# Side-chain preferences of a minibinder against a Coccidioides Inhibitor I9 domain

The starting design was a helical minibinder of 92 residues, set against the strands of the Inhibitor I9 domain of subtilisin-like protease CPC735_047380 from Coccidioides posadasii.

Target sequence: SYVVVMNDGLSGLDFESHVKSMAKVQKANALKRDFDNTADGVKFKYNINGWQAYSGKFDNKTIQSILDDPRVNYIEPQRTFR

Starting design: SRTERFTRAFLHMLRTGDYSEIDRLYSEMTPKEQLFMLAQTHLYFMENYPGVDVDGLIRRLREIAGRASPSMREFINIFLAIIEQNEEILRQ

Computed backbone of the complex, before any changes:
Amino acid sequence: SYVVVMNDGLSGLDFESHVKSMAKVQKANALKRDFDNTADGVKFKYNINGWQAYSGKFDNKTIQSILDDPRVNYIEPQRTFR
Amino acid sequence: SRTERFTRAFLHMLRTGDYSEIDRLYSEMTPKEQLFMLAQTHLYFMENYPGVDVDGLIRRLREIAGRASPSMREFINIFLAIIEQNEEILRQ
Repeated sequence: SYVVVMNDGLSGLDFESHVKSMAKVQKANALKRDFDNTADGVKFKYNINGWQAYSGKFDNKTIQSILDDPRVNYIEPQRTFR
Repeated sequence: SRTERFTRAFLHMLRTGDYSEIDRLYSEMTPKEQLFMLAQTHLYFMENYPGVDVDGLIRRLREIAGRASPSMREFINIFLAIIEQNEEILRQ
């Protein structure tokens, strides 16, 4: 899974538009791999005093699309540990 | 890693009520780092404990917050707000 952190100052509409677009990109990529993949990738969304982020499971093609969006500040993969 | 230490300190706090380590780690972070770490901890917890009793988690967090320092009470309240923002997903 990944956490995607947005740039400061995005409107709620801009944030939702980005998340929706990336969910569609992930769904399209997942369908190409496996017809019954659950598809949109997004799990949680965060808005804390204007700090906006979302989390989900995204393949490498979708991650590249997220990174190509200039409204994205950074992405961090979730690390597994015992 | 800093994320691993923070997450383990969070789990320790839930289990024992001892927030000393998470308080220390949190106090060393900038406000933006704190927000990222809250989101990362939430994601880790939900992915690794998918059957968790969400009402029980809320009650436990409120219990700890009731005896916590002001800064740790603020931390816990932000975590509770994250749960609320995502309540529909968490309760399915």

Binder helix 3 lay across target Phe44, Tyr46, Ile48 and Trp51. Helix 5 ran alongside, hydrogen bonding to the backbone of target Lys45 and Asn47, while helix 1 met the target's terminal loop at Phe81 and Arg82. All structures and outcomes here were computed, and none was confirmed by experiment. Each design was made by substituting binder residues in the incumbent, the best design up to that point.

## Design 1

Tyr44Ala, Glu47His and Ile89Asp were predicted to impair binding severely. Alanine gave up the tyrosine's packing against target Phe81, and histidine traded a hydrogen bond to target Ser1 for contact with Thr80. Aspartate placed a charge against target Phe44. Poorer cover for both target rings may explain the loss, though no substitution was tested alone.

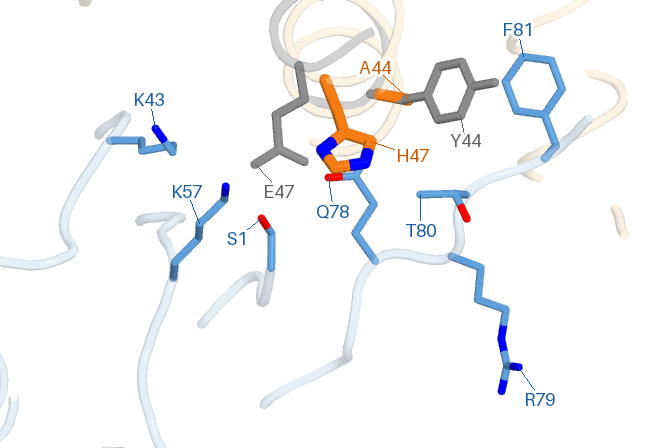
Glu47His and Tyr44Ala near target Ser1, Thr80 and Phe81, with old side chains gray, new ones orange and target residues blue. In every panel, a dashed line is a polar contact in that particular model; the description keeps to bonds found in a majority of the models.

## Design 2

With Phe36Leu and Leu43Asn, both in helix 3, the modelled interaction got stronger, and this design became the incumbent. Binder Leu36 kept the ring's contacts with target Val3, Tyr74 and Glu76. Binder Asn43 left target Phe44 but hydrogen bonded to Ser1, Ser55 and Gln78. Either the trimmer side chain or the new polar contacts could have helped.

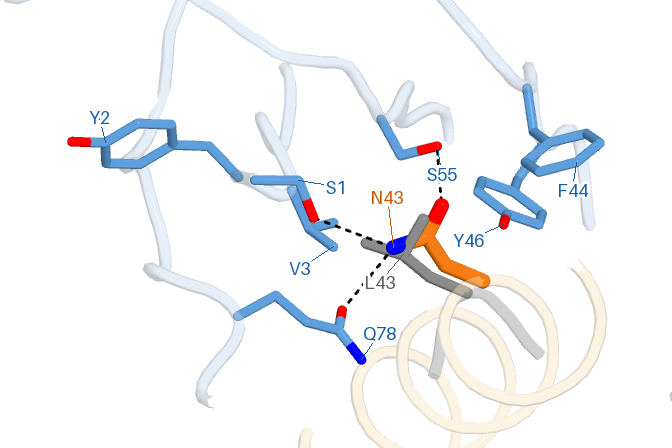
Leu43Asn beside target Ser1, Phe44, Ser55 and Gln78.

## Design 3

Glu4Met with Ala39Ile underperformed badly in silico. Methionine largely lost contact with target Phe81. Isoleucine reached target Val3 as well as Tyr46 and Trp51, but the backbone hydrogen bond to Tyr46 disappeared, as did the bond from binder Arg8 to target Arg82. A branched side chain may have kept helix 3 from seating closely.

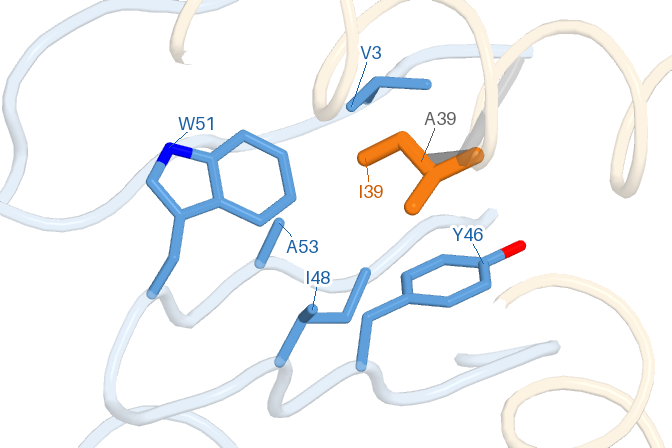
Ala39Ile among target Val3, Tyr46 and Trp51.

## Design 4

Lys32Asn and Asn43Leu left predicted binding about level and were not kept. The salt bridge from binder position 32 to target Asp8 vanished, and leucine exchanged the hydrogen bonds at position 43 for packing against target Phe44. Neither set of polar contacts appeared essential, although opposing effects could have cancelled.

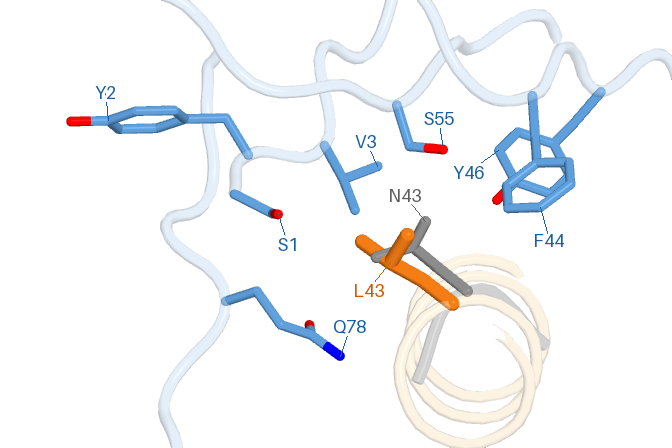
Asn43Leu with target Ser1, Phe44, Ser55 and Gln78.

## Design 5

Glu4Tyr, Ala39Tyr and Tyr44Leu were predicted to diminish binding. Binder Tyr4 added contact with target Arg82, and binder Tyr39 spread over target Tyr46, Ile48, Trp51 and Ala53, hydrogen bonding to the backbone there. Leucine at position 44, however, left target Phe81 for Gln78. The lost aromatic pairing, or crowding at position 39, may have outweighed the added contacts.

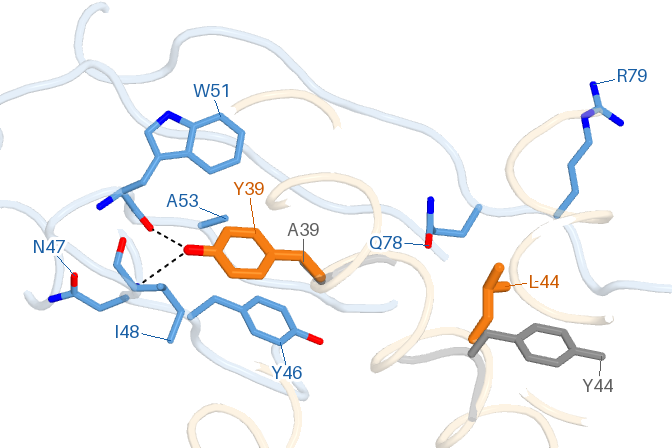
Ala39Tyr and Tyr44Leu near target Tyr46, Ile48, Trp51 and Gln78.

## Design 6

Thr3Gln, Gln34Arg and Ile82Asn roughly matched the incumbent in silico without replacing it. Binder Gln3 only grazed the target's terminal loop, and position 34 made no lasting contact before or after. In helix 5, asparagine stayed against target Tyr46 but lost Ile48, suggesting that this site could tolerate some polarity.

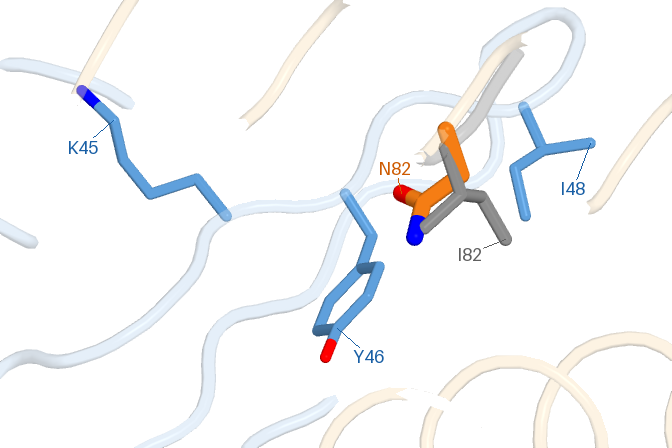
Ile82Asn beside target Lys45, Tyr46 and Ile48.

## Design 7

With Leu36Trp, Ala39Met and Asn86Gly, the modelled interaction got far weaker. The binder could not be placed reliably, so no new contacts were available to explain the result. Plausibly, the larger side chains crowded helix 3 against the target's strands, while glycine removed the amide that had bonded to the backbone of target Lys45.

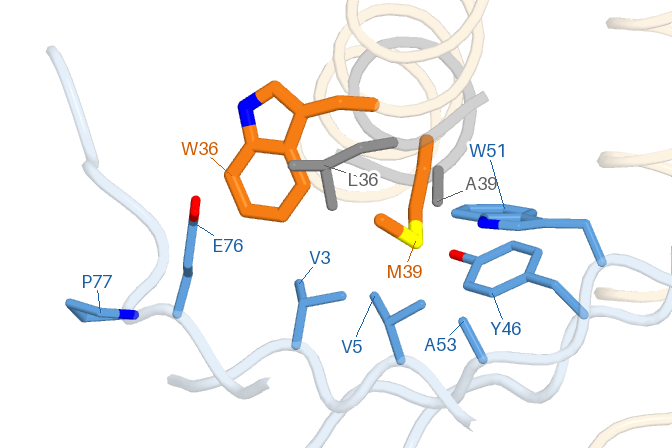
Leu36Trp and Ala39Met with target Val3, Tyr46, Trp51 and Glu76.

## Design 8

Thr3Met and Ile78Val made little difference to predicted binding and were set aside. Methionine remained at the fringe of target Phe81. Valine still rested on target Ile48, so the isoleucine's extra carbon seemed dispensable.

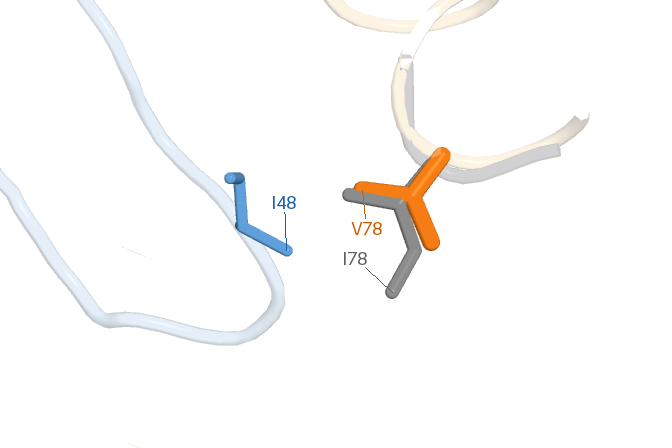
Ile78Val next to target Ile48.

## Design 9

Thr3Gln and His42Phe were predicted to improve binding, and both were carried forward. Glutamine merely brushed the target's terminal loop. Phenylalanine lost the histidine's hydrogen bond to target Tyr46 but still lay against both Phe44 and Tyr46. A nonpolar ring probably suited this aromatic patch better, although its effect was not isolated.

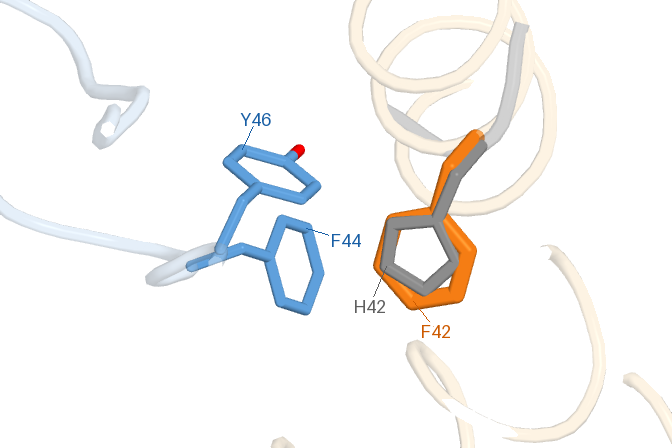
His42Phe against target Phe44 and Tyr46.

## Design 10

After Leu35Asp and Gln85Asn, the modelled interaction was about as strong as before, and the incumbent stayed. Aspartate kept the leucine's contacts with target Ile48 and Trp51, perhaps with its charge exposed to water. The shorter amide at binder position 85 lost its hydrogen bond to the backbone of target Asn47 at no evident net cost.

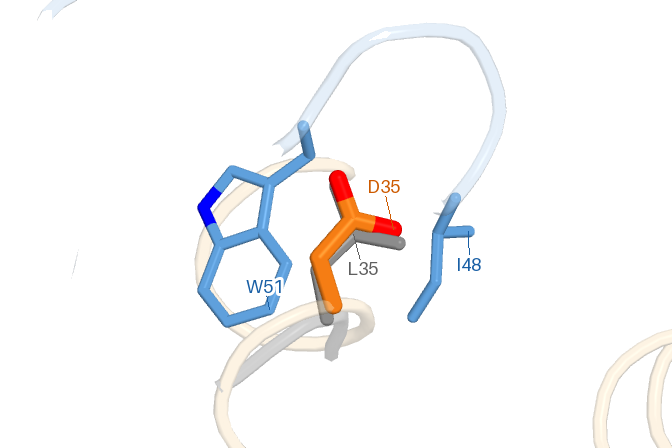
Leu35Asp beside target Ile48 and Trp51.

## Design 11

Gln3Thr and Asn86Val were predicted to diminish binding sharply. Threonine restored the starting residue at a marginal contact. Valine still touched target Phe44 but could not replace the asparagine's hydrogen bond to the backbone of target Lys45. That loss, along with valine's poor fit to helices, seemed the likelier cause.

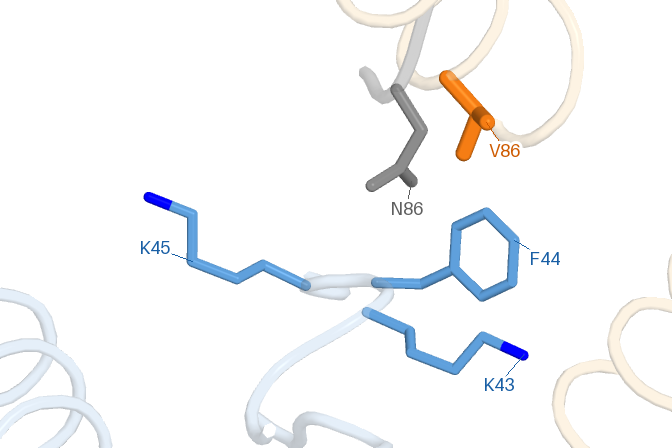
Asn86Val near target Lys43, Phe44 and Lys45.

## Design 12

Leu35Lys with Asn43Gln performed on a par with the incumbent in silico and was not adopted. Lysine lay against target Ile48 and Trp51, presumably using its hydrocarbon stem as leucine had. Glutamine retained contact with target Ser55 but dropped the hydrogen bonds to Ser1, Ser55 and Gln78, again suggesting that they were optional.

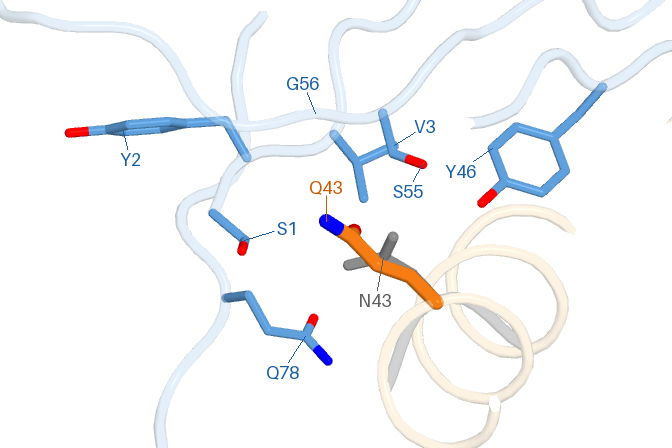
Asn43Gln among target Ser1, Ser55 and Gln78.

## Design 13

Asn43Gln and Ile82Leu left predicted binding essentially unchanged, and neither was retained. This time glutamine swapped the asparagine's hydrogen bonds for bonding to the backbone of target Tyr2. Leucine covered target Tyr46 and Ile48 as isoleucine had, consistent with their similar size and chemistry.

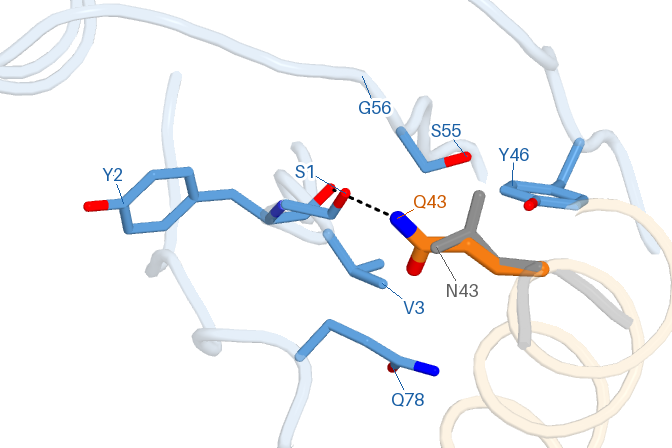
Asn43Gln with target Tyr2, Ser55 and Gln78.

## Design 14

Gln3Asn, Leu35Met and Phe42Val underperformed by a wide margin in silico. Binder position 3 stayed peripheral, and methionine preserved contact with target Ile48 and Trp51. Valine reached target Phe44 but no longer Tyr46, and neighbouring binder Asn43 lost its bond to target Ser1. Removing the ring that spanned both target aromatics was the most plausible cause.

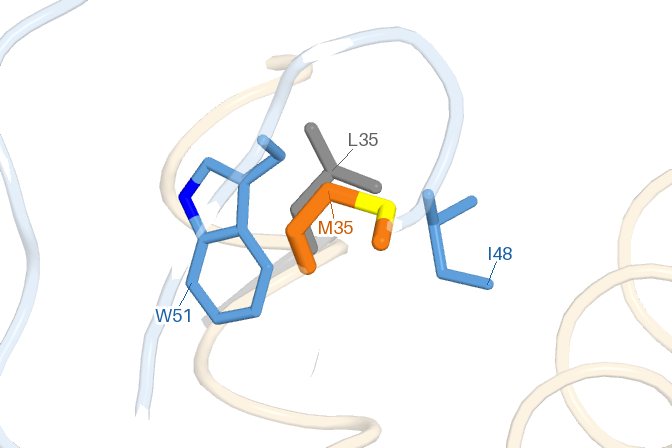
Leu35Met next to target Ile48 and Trp51.

## Design 15

Leu35Ala, Asn43Leu and Tyr44Trp were predicted to boost binding, giving a new incumbent. Alanine still met target Ile48 and Trp51, and binder Leu38 joined it on Ile48. Leucine at position 43 traded hydrogen bonds for packing against target Phe44. Tryptophan offered target Phe81 a broader ring, which may have helped, but the three contributions could not be separated.

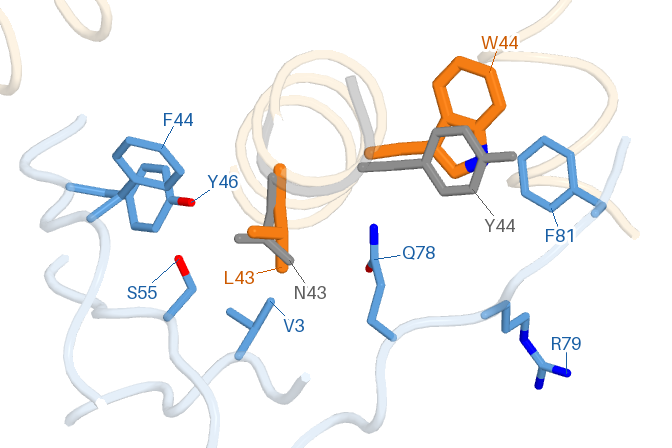
Asn43Leu and Tyr44Trp near target Phe44, Ser55, Gln78 and Phe81.

## Design 16

With Thr7Phe and Ile89Phe, the modelled interaction held steady, and the incumbent remained. Binder Phe7 took over the threonine's contact with target Phe81. Binder Phe89 settled against target Lys43 and Phe44, which isoleucine had only skimmed. Extra aromatic bulk at these outer positions brought no apparent net gain.

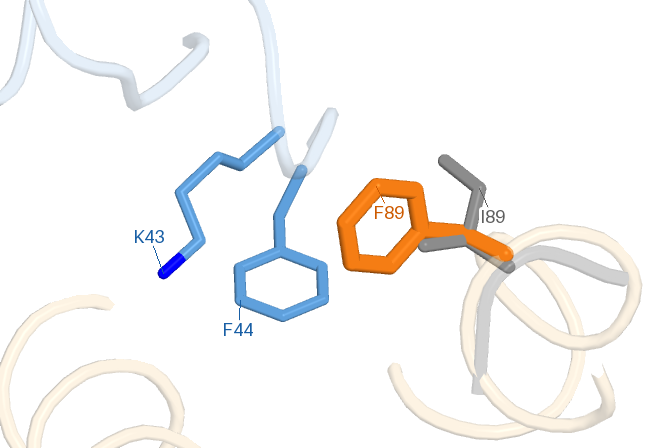
Ile89Phe beside target Lys43 and Phe44.

## Design 17

Ser27Asn, Ala35Lys and Ala81Leu had little effect on predicted binding and were not carried forward. Binder position 27, in helix 2, had no stable target contact, and the new leucine scarcely reached target Asn47. Lysine kept contact with target Ile48 and Trp51, although binder Leu38 and Ile82 both lost their hold on Ile48.

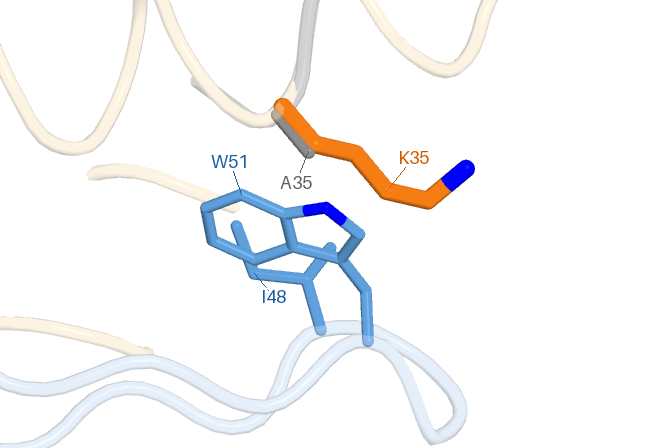
Ala35Lys against target Ile48 and Trp51.

## The best design and what the target wants

Design 15 was the best overall and far outperformed the start in silico. It carried Thr3Gln, Leu35Ala, Phe36Leu, His42Phe and Tyr44Trp, with position 43 back at leucine, and its interface was predicted with confidence.

Final design: SRQERFTRAFLHMLRTGDYSEIDRLYSEMTPKEQALMLAQTFLWFMENYPGVDVDGLIRRLREIAGRASPSMREFINIFLAIIEQNEEILRQ

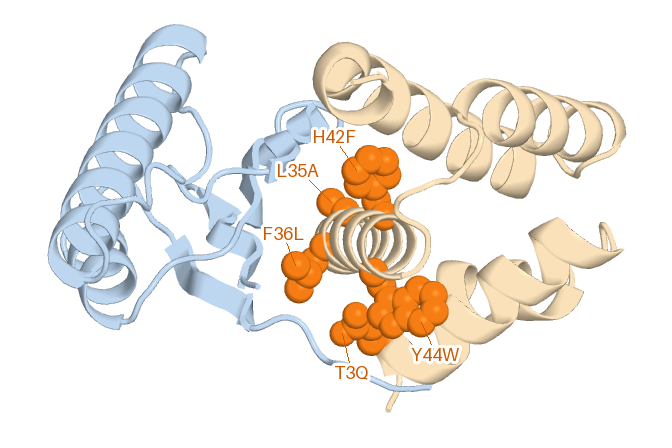
The final complex, with the target pale blue, the binder pale orange and side chains that differ from the start as orange spheres.

The predictions favored a binder whose helix 3 covered the target's aromatic residues: phenylalanine at position 42 across target Phe44 and Tyr46, a large aromatic at 44 against target Phe81, and a small alanine at 39 against target Tyr46 and Trp51. Leucine served well at binder position 36. In helix 5, they favored asparagine at 86, bonded to the backbone of target Lys45, with aliphatic residues at 78 and 82 resting on target Ile48.

Binder position 35 accepted small or charged side chains, and 43 accepted leucine or an amide. Judging from combined substitutions, the predictions argued against enlarging position 39, removing the ring at 42 or 44, or giving up the hydrogen-bonding amide at 86.